Editing a minibinder against a large polyvalent protein-associated domain-containing protein

The target is a large polyvalent protein-associated domain-containing protein from Pseudomonadota.

Target sequence: MKGNELGRYKDIKELRLKAKLYALNFTGQKFSNIETGNEIAVAMSGVKHTIAGAGEDLIKTIPAIPELIKTAKLFEKKTDKHGDVNSLGVEIYQAKLNIAGKEKEIVMTVKHWKDGRRYYDHGYMK

Starting binder: DAQADIVRFFKEFLQDLFEADNLGLFEELAAVEPRLPLSPGYRRELRRSIREYRRKFAAAEARRRQ

Predicted structure:
Amino acid sequence: MKGNELGRYKDIKELRLKAKLYALNFTGQKFSNIETGNEIAVAMSGVKHTIAGAGEDLIKTIPAIPELIKTAKLFEKKTDKHGDVNSLGVEIYQAKLNIAGKEKEIVMTVKHWKDGRRYYDHGYMK
Amino acid sequence: DAQADIVRFFKEFLQDLFEADNLGLFEELAAVEPRLPLSPGYRRELRRSIREYRRKFAAAEARRRQ
């Protein structure tokens, strides 16, 4: 990615709003992870979760979420410690992202539900 | 229902932009509505909401001129 996909902004508040606006292009869709064949849905709740704790560099990666899901490698599966009755656990994916010629590693958590659905939950930079 | 979630998010976003007094991003958000994968009923609902918020922005602007 080039790193300017969200455009210009005055402050981090405006950047967050632009990231949410961009995410409307892909929320409500599923993306197939190439390595595993797992279909992972992206809802705005997962995008908002990523934005809430993020610095500017992470927020600027929001446009790449579909590509990150497709190219990520499944690293780990964990159980849900607080036992949501509908949860099978959390899957940890890792992807490499090229941003203007520099490589960054993005970690994504995916919630896996008992009905078989997988949802993008949260992302962060390693 | 995925469409209901989109509608709820869109309406929340409209309110957020009105509270931030950000007419520019409001118009950008409004321009996204025709591209959303919505049934006709949900599309009419969002269009009504957009019109209501556009009136709210206009009313706020008119008050500032008094």

All structures and binding outcomes here are computed, not measured.

Q: If I introduce D16E into the binder, does predicted binding go down?

A: No, it goes up. D16, in the binder's first helix, only grazes the target's K20. Glutamate keeps the charge and adds a methylene, and that reach seems to be what lets it form a salt bridge with K20 and rest against the target's L17. This mutant becomes the incumbent, the best design so far and the base for the next edit.

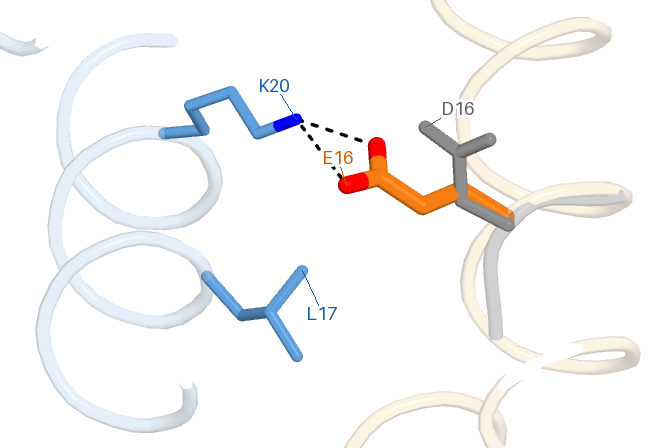
D16E beside target L17 and K20, with the old side chain in gray, the new one in orange and target residues in blue. In every panel, a dashed line is a polar contact in that particular model; the text follows the consensus of the predictions, so the two can differ.

Q: Where does the F13Y mutant land relative to the incumbent?

A: Far below it in predicted binding. F13, in the first helix, lies against the target's L17, K20 and L21, while the tyrosine mutant cannot be placed on the target with confidence. The added hydroxyl may be too bulky or polar for this greasy patch.

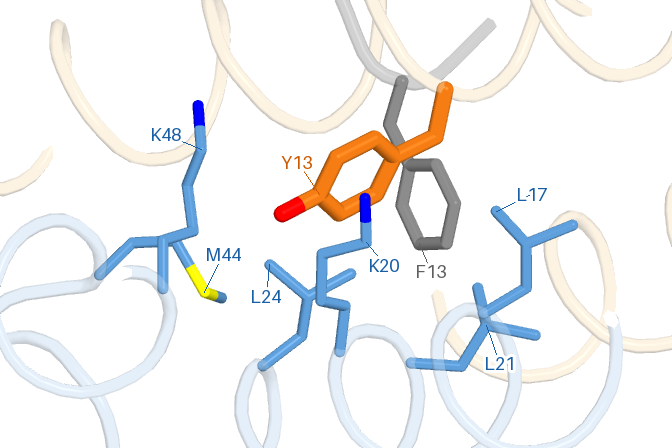
F13Y with target L17, K20, L21 and L24.

Q: Can you tell me how binding shifts, if at all, with L29M?

A: The prediction shifts sharply downward. L29, in the second helix, presses on the target's L21, and with methionine no reliable complex emerges. Both are hydrophobic, so leucine's compact, branched shape may be what counts.

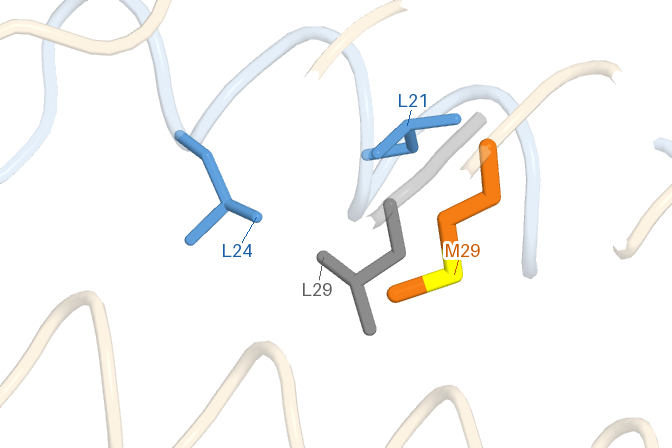
L29M with target L21 and L24.

Q: How would A2V and E52K together change the interaction?

A: They are predicted to strengthen it. At the start of the first helix, A2 has no lasting contact, whereas the larger valine reaches the target's G28, a strand residue with no side chain in the way. Position 52, in the third helix, makes no steady contact with either charge. The valine contact is suggestive, but neither edit is tested alone. Both join the incumbent.

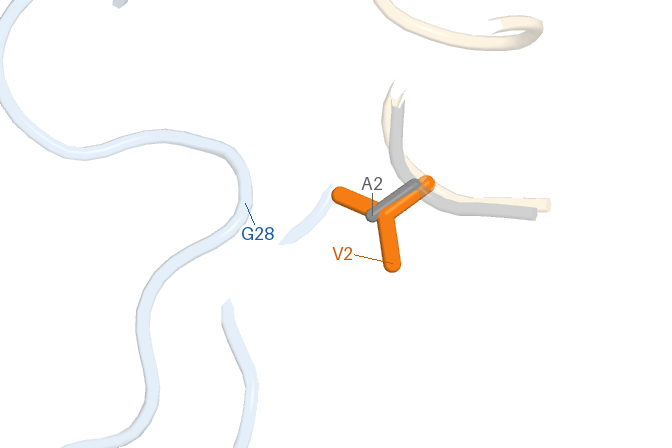
A2V with target G28.

Q: If I introduce L29Y and L36Y, does predicted binding drop?

A: Yes, steeply. L29 sits on the target's L21, and L36, in the loop after the second helix, brushes the target's L24. With two bulky tyrosines, the binding mode becomes uncertain. This fits a need for leucine at 29, though either edit could be responsible.

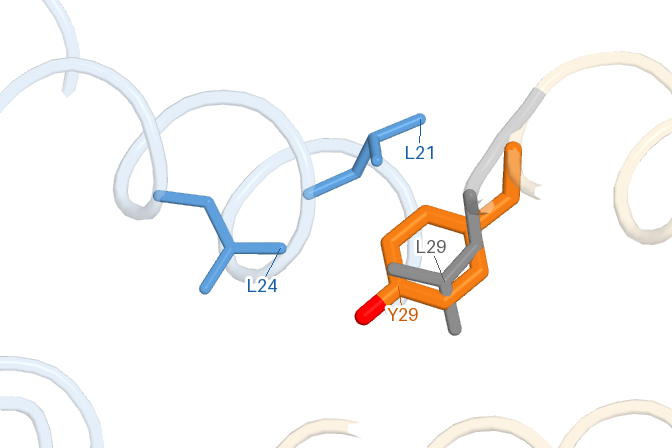
L29Y with target L21 and L24.

Q: Where does D5E land against the incumbent?

A: Below it, in the prediction. Neither acid at this first-helix position holds a target contact, but the binder's V2 loses its touch on the target's G28. The effect may be indirect, and the contacts leave the cause unclear.

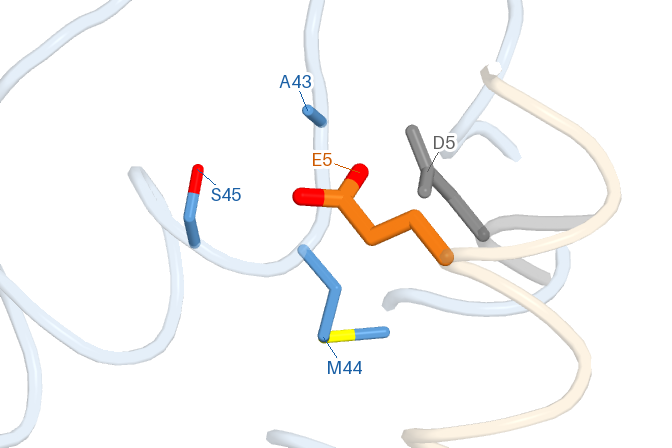
D5E with target A43, M44 and S45.

Q: How does binding shift, if at all, with L23T?

A: It is predicted to stay about level. Position 23, in the second helix, has no steady target contact before or after, which may be why a smaller, polar residue is tolerated. The contact between binder V2 and target G28 disappears here too, so losing it is not necessarily costly. The incumbent stays.

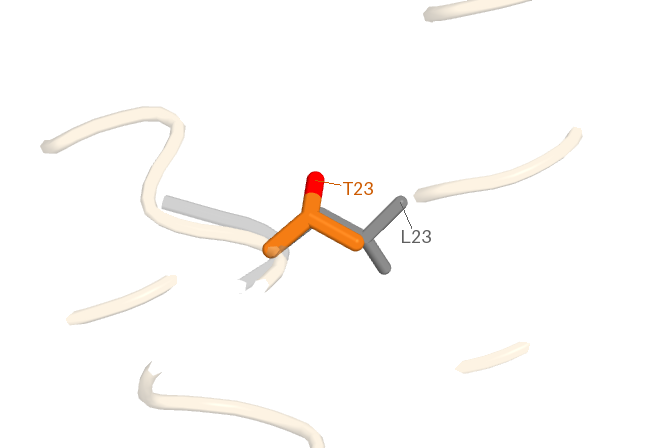
L23T, with no target residue near enough to draw.

Q: What would E16D plus V32A do to the interaction?

A: They would weaken it greatly, by prediction. Aspartate at 16 gives up the salt bridge to the target's K20 and the packing on its L17. In the second helix, alanine loses the contact V32 makes with the target's L24. Both side chains get shorter, and this mutant cannot apportion the blame.

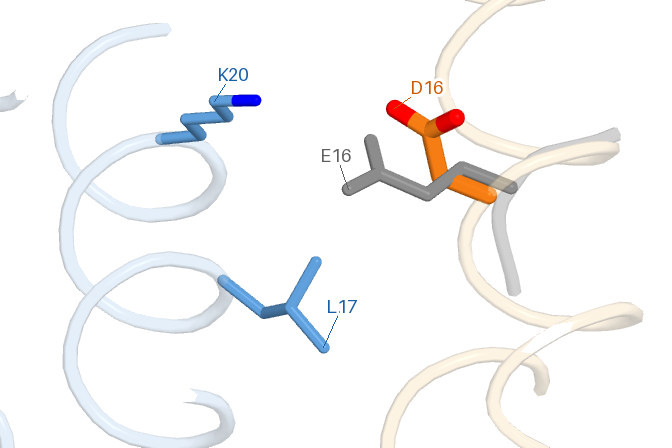
E16D with target L17 and K20.

Q: If I make E12I, does predicted binding go down?

A: Yes, a long way. E12, in the first helix, forms a salt bridge with the target's K48 in the starting design, though it only skims that lysine in the incumbent. Isoleucine has no charge to offer and makes no steady contact. The binder's F9 also comes off target K20 and L24, and its E16 off target L17, suggesting that the whole helix sits less well.

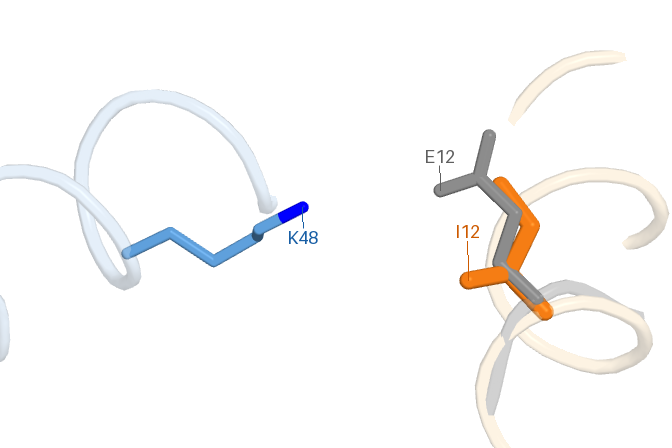
E12I with target K48.

Q: Where does R35Y stand relative to the incumbent?

A: Far lower in predicted binding. R35, at the end of the second helix, lightly touches the target's N25, and tyrosine has no stable contact. Arginine's charge or flexibility may matter, but so faint a contact does not explain so large a fall.

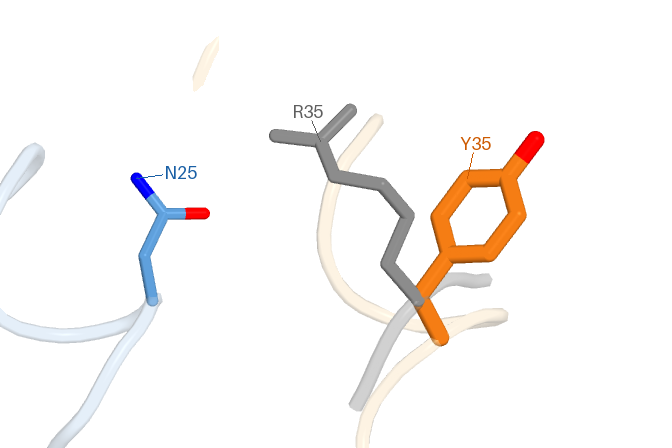
R35Y with target N25.

Q: Can you tell me how binding shifts with E16D alone?

A: Sharply downward, the prediction says. The shorter first-helix acid again lets go of the target's L17 and hardly reaches its K20. This reversal is thus enough for a large loss without V32A, whose own cost remains unknown.

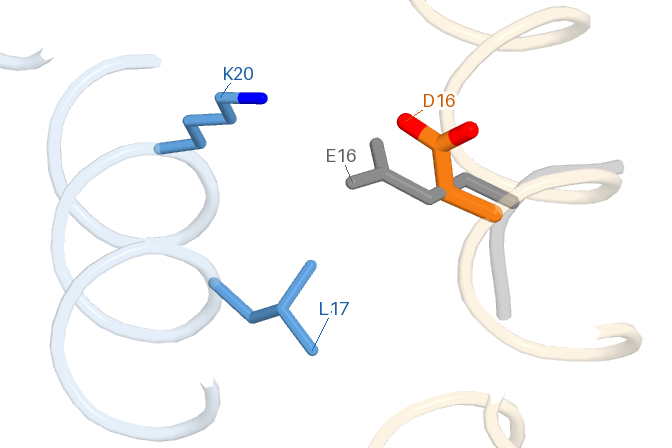
The single edit E16D with target L17 and K20.

Q: How would F13L change the interaction?

A: It is predicted to strengthen it. Leucine keeps this first-helix position's contacts with target K20 and L21 but drops the one with L17. Elsewhere, the binder's F10 gains packing on target L24, and its loop residue N22 hydrogen-bonds to target E14. Binder L25 leaves target L17, and binder E28 eases off target L21. Given the tyrosine result, a smaller nonpolar side chain plausibly lets the helices settle better. This mutant is the new incumbent.

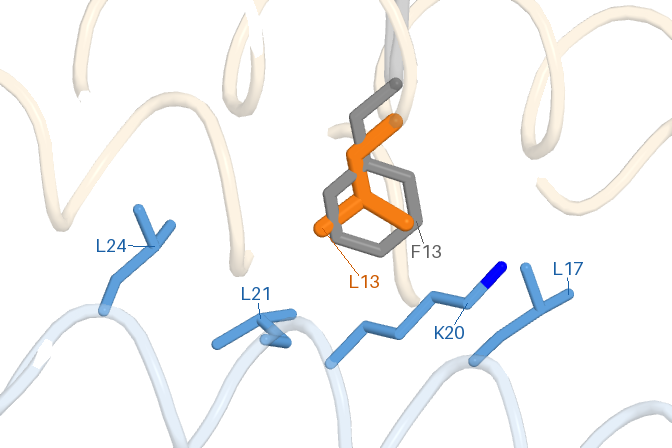
F13L with target L17, K20, L21 and L24.

Q: If I introduce E28Y, does predicted binding fall?

A: Yes, heavily. E28, in the second helix, has only glancing contact with the target's L21, whereas tyrosine packs against it. Binder L13 gains target L24 and binder L25 gains target L21, but binder V32 loses target L24. The ring may push the helix out of place; added contacts need not mean a better fit.

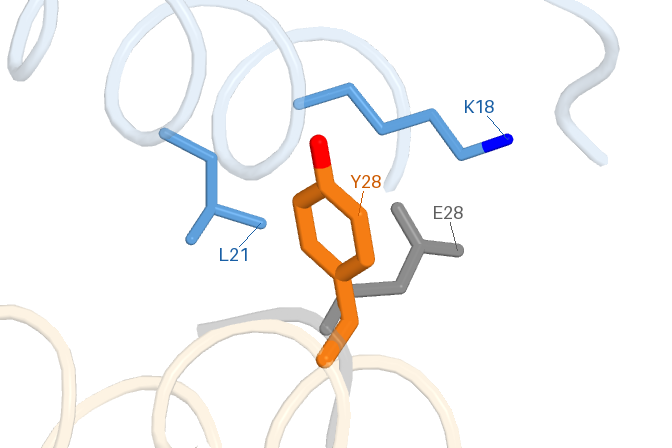
E28Y with target K18 and L21.

Q: Where does E28K land against the incumbent?

A: On par in predicted binding. Lysine, like glutamate, just brushes the target's L21. This second-helix position appears to accept a flexible polar side chain of either charge. The incumbent keeps E28.

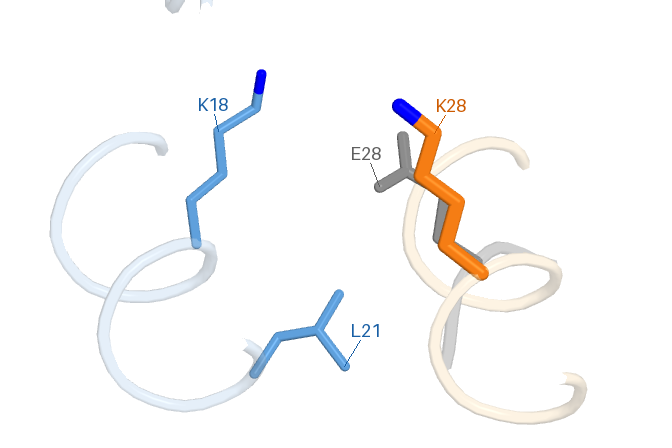
E28K with target K18 and L21.

Q: How does binding shift, if at all, with L25P?

A: The prediction shifts far downward. L25, in the second helix, rests on the target's K18, and the proline mutant has no dependable bound arrangement. Proline removes the leucine side chain and the backbone NH, so it may spoil both the packing and the helix.

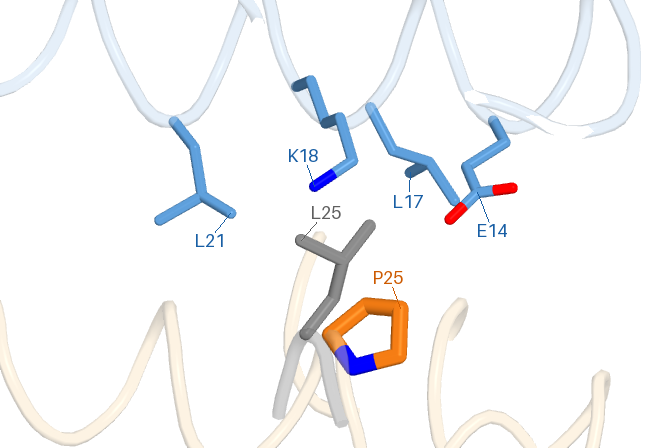
L25P with target E14, L17, K18 and L21.

Q: What would D5E with L17I do to the interaction?

A: They likely wouldn't change its predicted strength. Both lie in the first helix. Position 5 still has no steady contact, isoleucine at 17 meets the target's L17 as leucine did, and binder L25 regains that same target residue. D5E alone hurt an earlier incumbent, so either L17I offsets it or its cost depends on the background. Neither edit is kept.

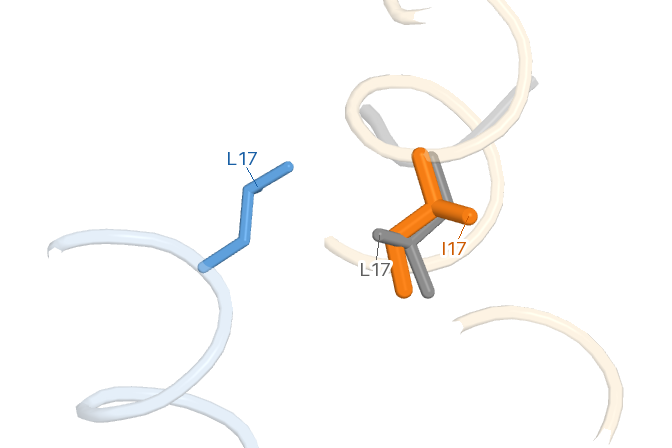
Binder L17I with target L17.

Q: If I introduce F18L, does predicted binding go down?

A: No, it holds about steady. Neither residue at this first-helix position has a lasting target contact, and the swap stays hydrophobic, which probably explains the tolerance. The incumbent keeps F18.

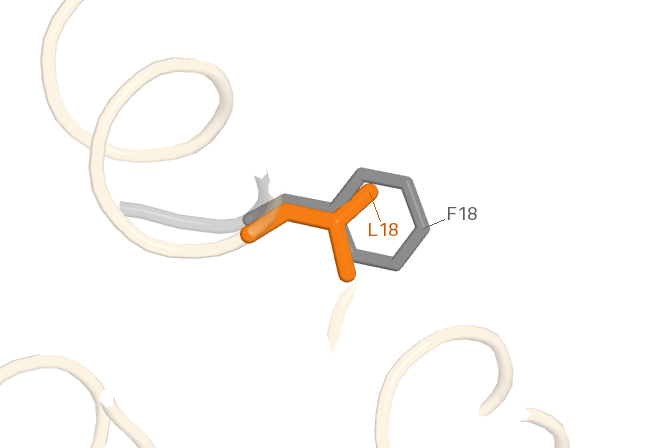
F18L, with no target residue close enough to draw.

The best design overall is the F13L incumbent, carrying A2V, F13L, D16E and E52K. Its predicted binding is far better than the starting binder's, and its interface is modelled with confidence.

Final binder: DVQADIVRFFKELLQELFEADNLGLFEELAAVEPRLPLSPGYRRELRRSIRKYRRKFAAAEARRRQ

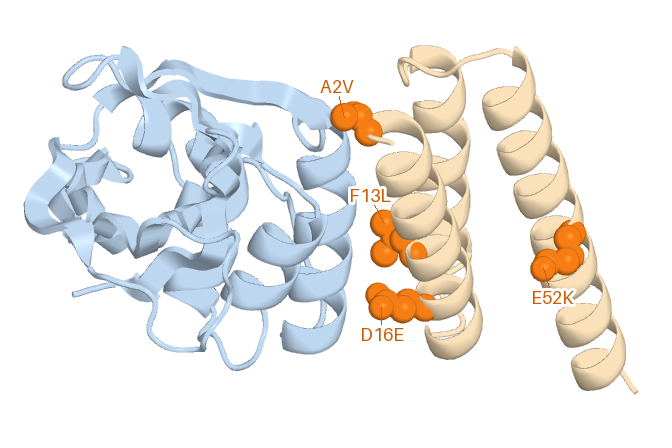
The final complex, with the target in pale blue, the binder in pale orange and side chains that differ from the start as orange spheres.

The predictions favor a binder that covers the target's helical patch of L17, L21 and L24, along with K18 and K20, using well-fitted hydrophobic side chains. In the first helix, that means leucine rather than an aromatic at 13 and leucine or perhaps isoleucine at 17, with F9 and F10, never edited here, lying on target L24. In the second helix, L25, L29 and V32 continue the surface.

Around that core, the predictions favor acids that reach the target's lysines: glutamate at 16 for K20 and at 12 for K48. Binder N22 adds a hydrogen bond to target E14, and V2, favored together with K52, touches target G28. Binder positions 18 and 23 tolerate the swaps tried, and 28 takes either charge.

The predictions disfavor shortening 16 to aspartate, isoleucine at 12, proline at 25, methionine at 29 and, at least alone, glutamate at 5. Tyrosine also fares badly wherever it is tried: singly at 13, 28 and 35, and as a pair at 29 and 36.